This site on a BACON domain-containing protein from Parabacteroides poses a mixed chemical problem: a binder must cover exposed aromatic and aliphatic side chains while accommodating the charges and backbone groups around them.

Target sequence: MADNMGGISNAWFIFSTKVERVVETELSASVILKSGNDWMQIKPGRYGATVKVDPQDSESGMLYNITVTIQIPKQNLDNDGIEYCKRLNRLTAVMKYQNYNGDIFVLGSPRFPLRCRFEIFHPSSPGGFSGYKLTVTGKQLSPQLLLS

Starting minibinder, 93 residues: SEMKEKRKKLDKALDEYLDENPEVKKKLDEGTVSFFKFLLQIILEMAMDEDYEFDDKDSEFDKLINELKENPDEIFDDDEKLKEFVDKFVKLQ

Computed backbone of the complex, before any changes:
């Protein structure tokens, strides 16, 4: 519904295999990490990041399609996000992100892990962004829930 | 935790590298530095994951992961080795 989401000030990722479980209520989620693990943080650049959670009807009920894009500018694109893409394509993650109001939301779980894709991004127009783009996708049975 | 301490050492080593190399630092904005720190964290997580293996061991990225995987204490307990590791990482970018 709301296309005017505002930016993401912070994002955190953890490999889904390092998450013990995600416990959801109707309104919130808590993330229990396996012992000895911690989140990996990324702060979006000036072009920021977007989160899109699209509901989709299915025979089994409502599914939520997740797409997160984080853009990382790089002025000299000579090589080779290809190697990063190959590595990240094999990994799945659980994510949390913070909006500019300070709210933190959870995406993904060990049961419904997110896939990460890392690609080189070239602008289609003058003055556009060039650099790397991290795209995180997945499907789950709930929308983004507040971290508790 | 031991991972959290290693992550702090990598973050600090990158910051020190950039302070010592202003020609590189001036080309990077805040988001790109955050991304480099994020990539270093991914490399560390892959290196410390017993079940994780890449198929292509000839890539420079795999060599960095394997270097940490084989000798983590050698690298993290020696400031010069850690600086060399960060240098290799930055030059790969």
């Amino acid at each position: 519904m709301a296309d005017n989401m505002g930016g993401i000030s912070n994002a955190w990722f953890i490999f889904s295999t390092k998450v013990e479980r995600v416990v959801e209520t109707e309104l919130s989620a808590s993330v229990i990490l396996k012992s000895g693990n911690d989140w990996m943080q990324i702060k979006p650049g000036r072009y920021g990041a977007t989160v899109k959670v699209d509901p989709q009807d299915s025979e089994s009920g409502m599914l939520y399609n997740i797409t997160v894009t984080i853009q990382i500018p790089k002025q000299n694109l000579d090589n080779d996000g290809i190697e990063y893409c190959k590595r990240l394509n094999r990994l799945t993650a659980v994510m949390k992100y913070q909006n500019y109001n300070g709210d933190i939301f959870v995406l993904g779980s060990p049961r419904f892990p997110l896939r990460c894709r890392f690609e080189i991004f070239h602008p289609s127009s003058p003055g556009g962004f060039s650099g790397y783009k991290l795209t995180v996708t997945g499907k789950q049975l709930s929308p983004q829930l507040l971290l508790s | 935790s031991e991972m959290k301490e290693k992550r702090k050492k990598l973050d600090k080593a990158l910051d020190e590298y950039l302070d010592e190399n202003p020609e590189v630092k001036k080309k990077l904005d805040e988001g790109t530095v955050s991304f480099f720190k994020f990539l270093l964290q991914i490399i560390l997580e892959m290196a410390m994951d017993e079940d994780y293996e890449f198929d292509d061991k000839d890539s420079e990225f795999d060599k960095l992961i394997n270097e940490l995987k084989e000798n983590p204490d050698e690298i993290f307990d020696d400031d010069e080795k850690l600086k060399e590791f960060v240098d290799k990482f930055v030059k790969l970018q």

Every structure and outcome here is computed, not measured at the bench.

At the start, the binder's helix 3 lies across the target's strands, helix 1 reaches the target loop around Asp38, and helix 4 meets the target helix bearing Tyr84 and Arg87. Each trial mutates the incumbent, the best design so far.

## Trial 1: E30Q, S34W

Against the incumbent, E30Q with S34W likely loses on binding, by a wide margin. In helix 3, Ser34 rests on target Lys43 and hydrogen-bonds to its backbone, while Glu30 only grazes that lysine. The variant cannot be placed reliably. Swapping a small hydroxyl for an indole plausibly costs the bond and crowds the strand, though E30Q may contribute.

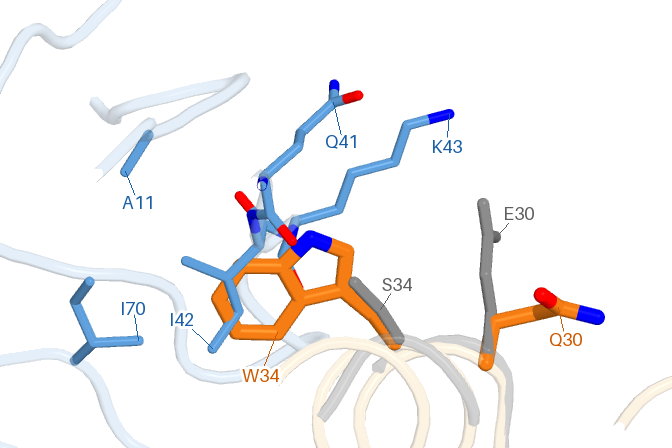
S34W and E30Q overlaid on the earlier pose near target Gln41, Ile42 and Lys43, with old side chains gray, new ones orange and target residues blue. The close-ups each come from a single predicted structure, whose polar contacts are dashed; some don't hold up in repeat predictions, and the text doesn't count them.

## Trial 2: F38L, I42E

Predicted affinity after F38L and I42E is greatly reduced. In helix 3, Phe38 covers target Phe13, Met40 and Ile42, and the binder's own Ile42 sits against target Leu88. No dependable pose emerges. Shrinking the ring and putting a carboxylate against leucine could each spoil hydrophobic packing.

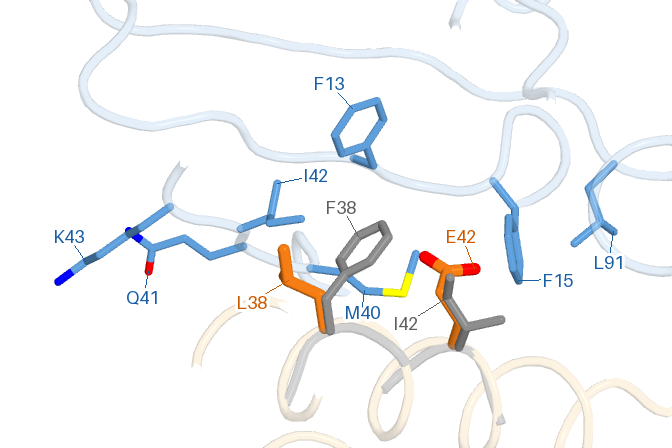
F38L and I42E overlaid on the earlier pose near target Phe13, Phe15, Met40 and Ile42.

## Trial 3: F35A, Q41Y

What F35A and Q41Y do is boost predicted binding, and both carry forward. In helix 3, Phe35 touches target Ile72, Phe118 and Tyr132; alanine keeps only Ile72. Tyr41 lies on target Met40, as glutamine does. Elsewhere, the binder's Lys27 backbone gains a hydrogen bond to target Gln75, while contacts from Met46 to target Leu91 and Ser59 to target Arg87 disappear. Alanine may let the helix settle, or tyrosine may cover methionine better.

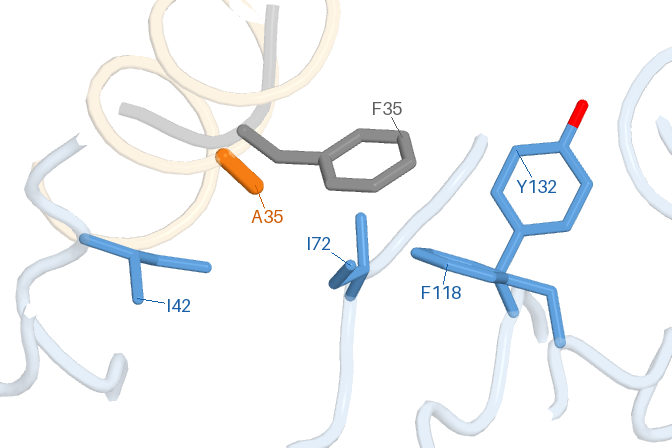
F35A beside target Ile42, Ile72, Phe118 and Tyr132.

## Trial 4: L28F, E45Y

Applied to this binder, L28F with E45Y is predicted to be strongly detrimental. Binder loop residue 28 skims target Gln75 either way. In helix 3, Glu45 touches target Phe15; tyrosine also reaches target Lys18 and Leu91 and hydrogen-bonds to Thr17. Binder Lys27 loses its bond, but the largely expanded contacts do not explain such a drop.

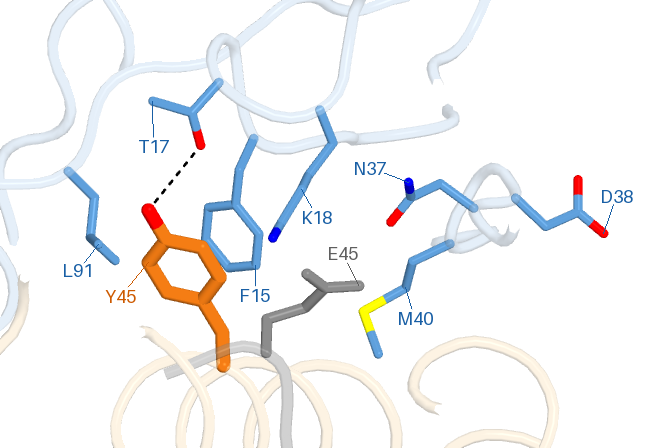
E45Y among target Phe15, Thr17, Lys18 and Leu91.

## Trial 5: R7F, S34I

The R7F, S34I form is predicted to perform far worse than the incumbent. Arg7, in helix 1, hydrogen-bonds to the backbone of target Asp38 and Trp39 and leans on Met40. Neither new side chain can donate a hydrogen bond, so the binder probably loses its hold on that loop and on target Lys43. Its placement becomes uncertain.

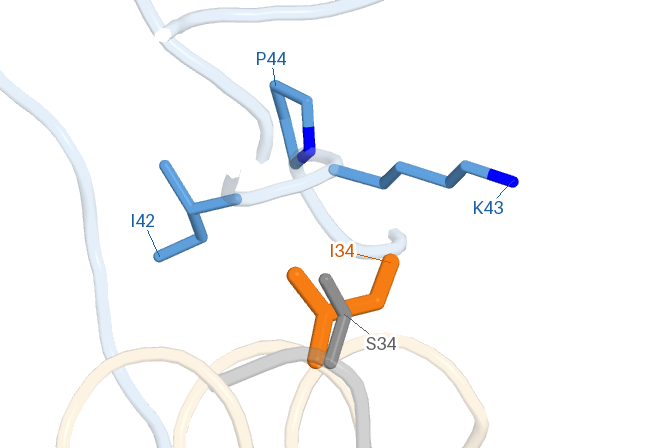
S34I overlaid on the earlier pose near target Ile42, Lys43 and Pro44.

## Trial 6: E45Y, S59K

Modelled binding after E45Y and S59K moves downward. Binder Tyr45 repeats its wider contacts around target Phe15. Loop residue Ser59, only brushing target Glu83 and Arg87, becomes a lysine paired with target Asp80. However, hydrogen bonds from binder Arg7 to target Asp38 and binder Lys27 to target Gln75 vanish. E45Y is now suspect, though not tested alone.

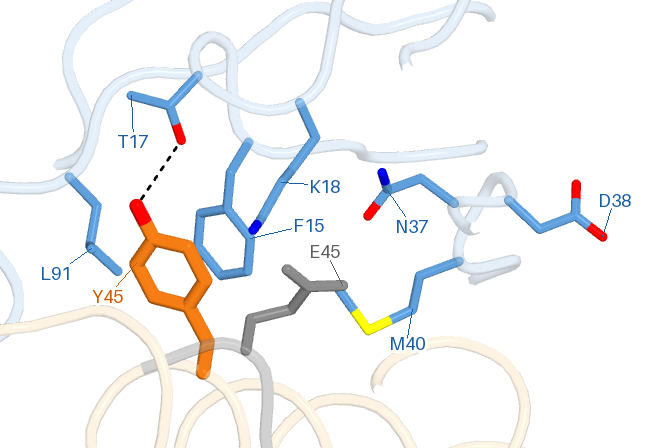
E45Y with target Phe15, Thr17, Lys18 and Asp38.

## Trial 7: Y41I, I42N

Against the incumbent, Y41I with I42N likely loses heavily on binding. Both original helix 3 residues cover target Met40, and binder Ile42 also meets target Leu88. The variant has no trustworthy pose. Asparagine, like glutamate earlier, is probably too polar here, and losing the tyrosine ring may add to the cost.

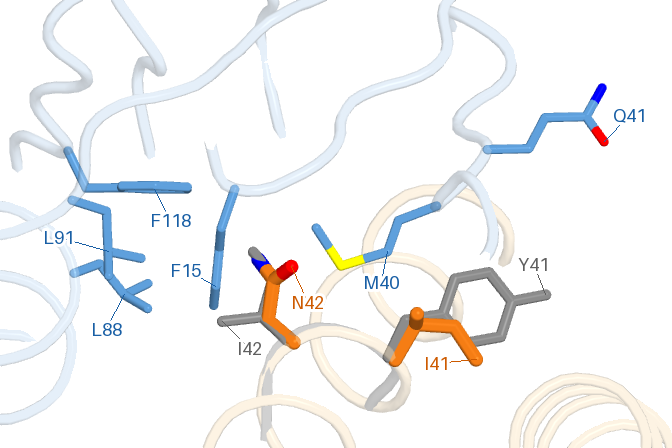
I42N and Y41I overlaid on the earlier pose near target Phe15, Met40 and Leu88.

## Trial 8: R7W, T32D

Computed affinity after R7W and T32D is sharply reduced. The mutations replace the arginine that bonds to target Asp38 and Trp39, and a helix 3 threonine resting on target Pro73. No clear binding mode remains. Tryptophan presumably cannot reproduce arginine's hydrogen bonds, and aspartate would be costly to bury against proline.

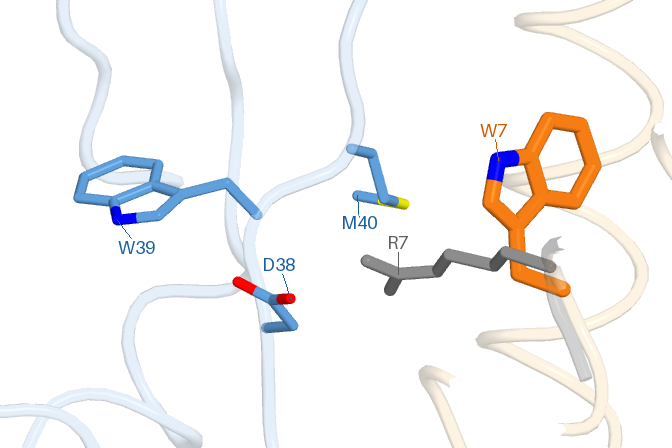
R7W overlaid on the earlier pose near target Asp38, Trp39 and Met40.

## Trial 9: M3Y, K27R, G31V

Together, M3Y, K27R and G31V boost predicted binding and join the incumbent. Gly31, early in helix 3, scarcely reaches the target, whereas valine nestles against target Pro44, Gly45 and Pro73. Position 3 in helix 1 stays peripheral, and position 27 in helix 2 loses its bond to target Gln75. Binder Arg7 gains a salt bridge to target Asp38. Valine's nonpolar packing is a plausible cause, but is not isolated.

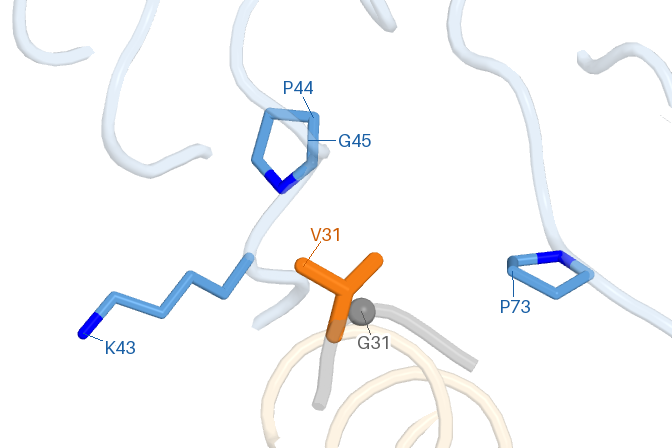
G31V beside target Lys43, Pro44, Gly45 and Pro73.

## Trial 10: L28F, F38Q

L28F with F38Q is predicted to be highly detrimental to binding. Binder Leu28 is marginal to the interface, but Phe38 now contacts target Phe13, Met40, Ile42, Ile72 and Phe118. The variant finds no convincing placement, probably because an amide suits this hydrophobic patch poorly, although L28F also appears in an earlier loss.

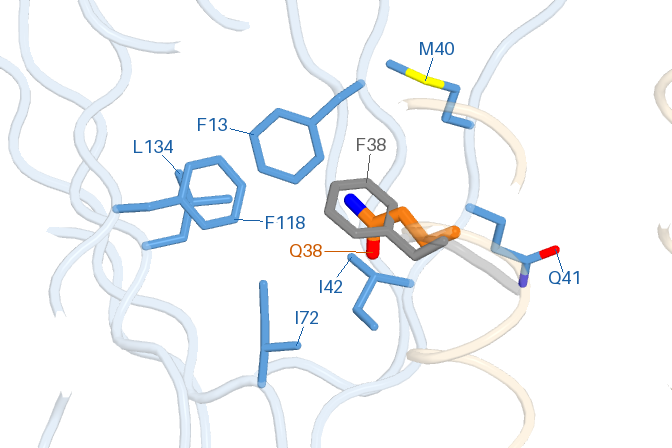
F38Q overlaid on the earlier pose among target Phe13, Met40, Ile42, Ile72 and Phe118.

## Trial 11: L28I, E60Q

The L28I, E60Q form is expected to perform about on a par with the incumbent, which stays. Binder residue 28 still grazes target Gln75. Residue 60, in helix 4, keeps its packing and hydrogen bond with target Asp80. That bond uses the binder's backbone, which may explain the indifference to charge.

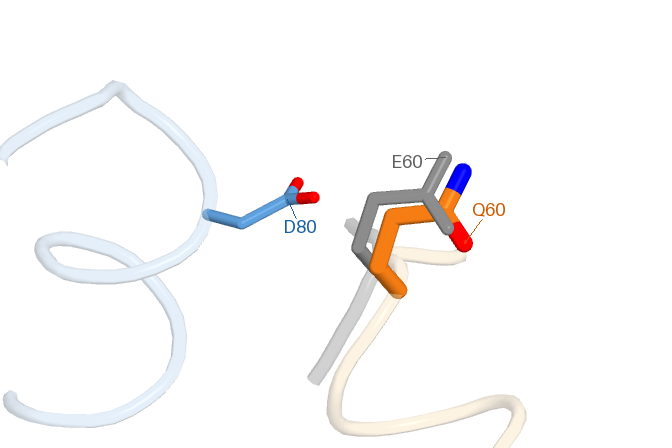
E60Q beside target Asp80.

## Trial 12: E30Q, E53F, Q93M

Predicted binding after E30Q, E53F and Q93M moves downward. Gln30 gives up glutamate's salt bridge to target Lys43, and loop residue 53 loses its faint contact with target Arg87. At the binder's terminus, Met93 gains packing on target Tyr132 and keeps the backbone bond to Asn76, but not Gln75. A salt bridge from binder Glu45 to target Lys18 also goes. The lost polar pairings may outweigh the new packing.

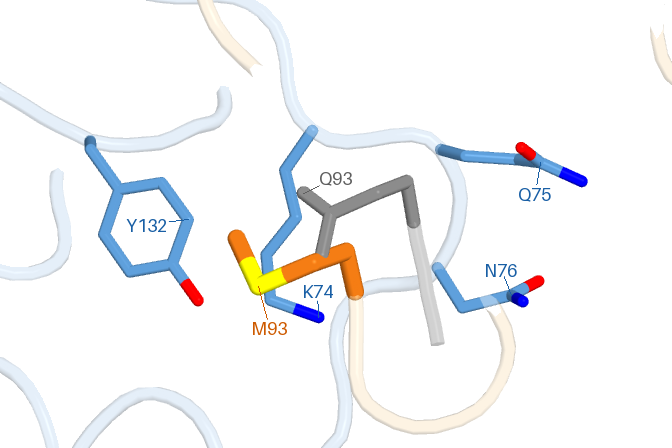
Q93M near target Lys74, Gln75, Asn76 and Tyr132.

## Trial 13: V31E, Y41I

Against the incumbent, V31E with Y41I likely loses badly on binding. Glu31 only skirts the target's Pro44 and Gly45, where valine sits snugly, while Ile41 retains tyrosine's contact with target Met40. The binder shifts, breaking its Arg7 salt bridge to target Asp38. A charge at the proline patch may drive this, though Y41I cannot be cleared.

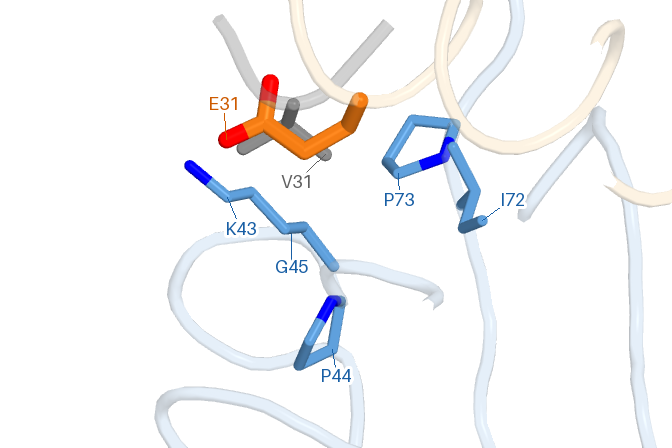
V31E near target Lys43, Pro44, Gly45, Ile72 and Pro73.

## Trial 14: R7K, L28V

Predicted affinity after R7K and L28V is improved, and both are kept. Lys7 preserves arginine's salt bridge to target Asp38 and hydrogen bond to the Trp39 backbone, while Val28 stays peripheral. Binder Tyr3 now rests on target Asn37, and binder Lys4 forms a backbone bond with target Gly36. The slimmer cation may seat helix 1 better, but an indirect effect of valine is possible.

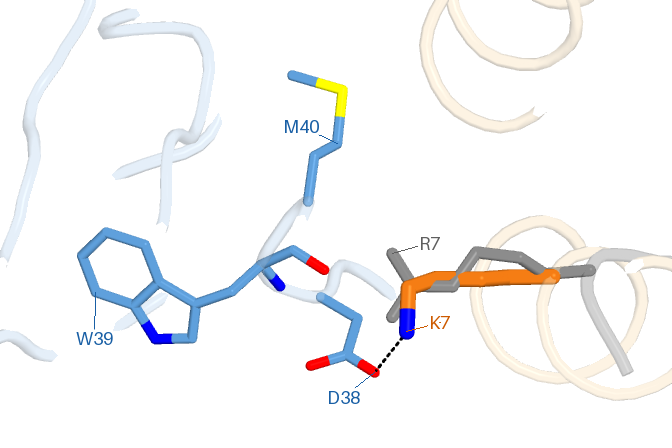
R7K beside target Asp38, Trp39 and Met40.

## Trial 15: R27V, F38R

What R27V and F38R do is severely reduce predicted binding. Binder Arg27 hardly reaches target Gln75, whereas Phe38 is surrounded by target Phe13, Met40, Ile42, Ile72 and Leu134. The variant's pose is unresolved, most plausibly because arginine would bury an unpaired charge there.

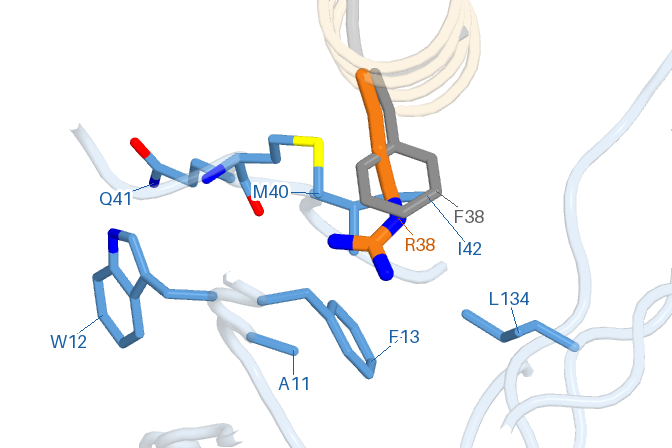
F38R overlaid on the earlier pose among target Phe13, Met40, Ile42 and Leu134.

## What the target wants

The best design comes from trial 14 and carries M3Y, R7K, K27R, L28V, G31V, F35A and Q41Y. Its interface is confidently modelled, and its predicted binding is far better than the starting design's.

Final sequence: SEYKEKKKKLDKALDEYLDENPEVKKRVDEVTVSAFKFLLYIILEMAMDEDYEFDDKDSEFDKLINELKENPDEIFDDDEKLKEFVDKFVKLQ

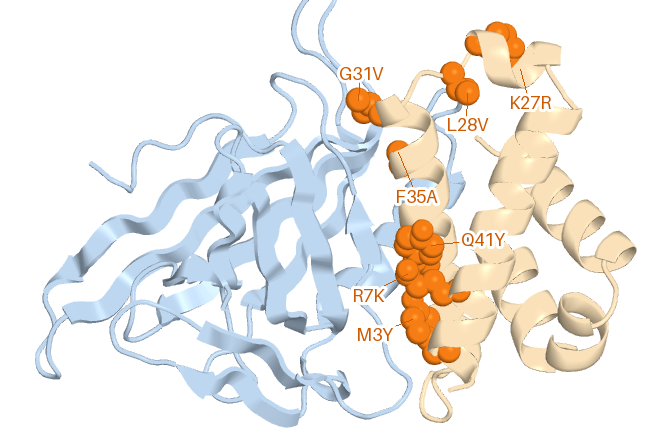
The final complex, with the target pale blue, the binder pale orange and side chains that differ from the start as orange spheres.

Because the mutations come in groups, preferences at single positions are inferences. The predictions favor a hydrophobic face on binder helix 3: aromatic Phe38 in the patch around target Phe13, aliphatic Ile42 on target Leu88, compact Val31 against the target's prolines, and small Ala35 together with Tyr41.

Around that face, they favor a cation at binder position 7 for target Asp38 and the Trp39 backbone, and Ser34 and acidic Glu30 for target Lys43. Binder Phe61 on target Tyr84 and binder Asp62 on target Arg87 appear in both the starting and final designs but are untested.

They disfavor polar or charged side chains at binder positions 31, 38 and 42, aromatics at 7, bulky hydrophobes at 34, and probably phenylalanine at 28 and tyrosine at 45, despite the extra contacts that tyrosine makes.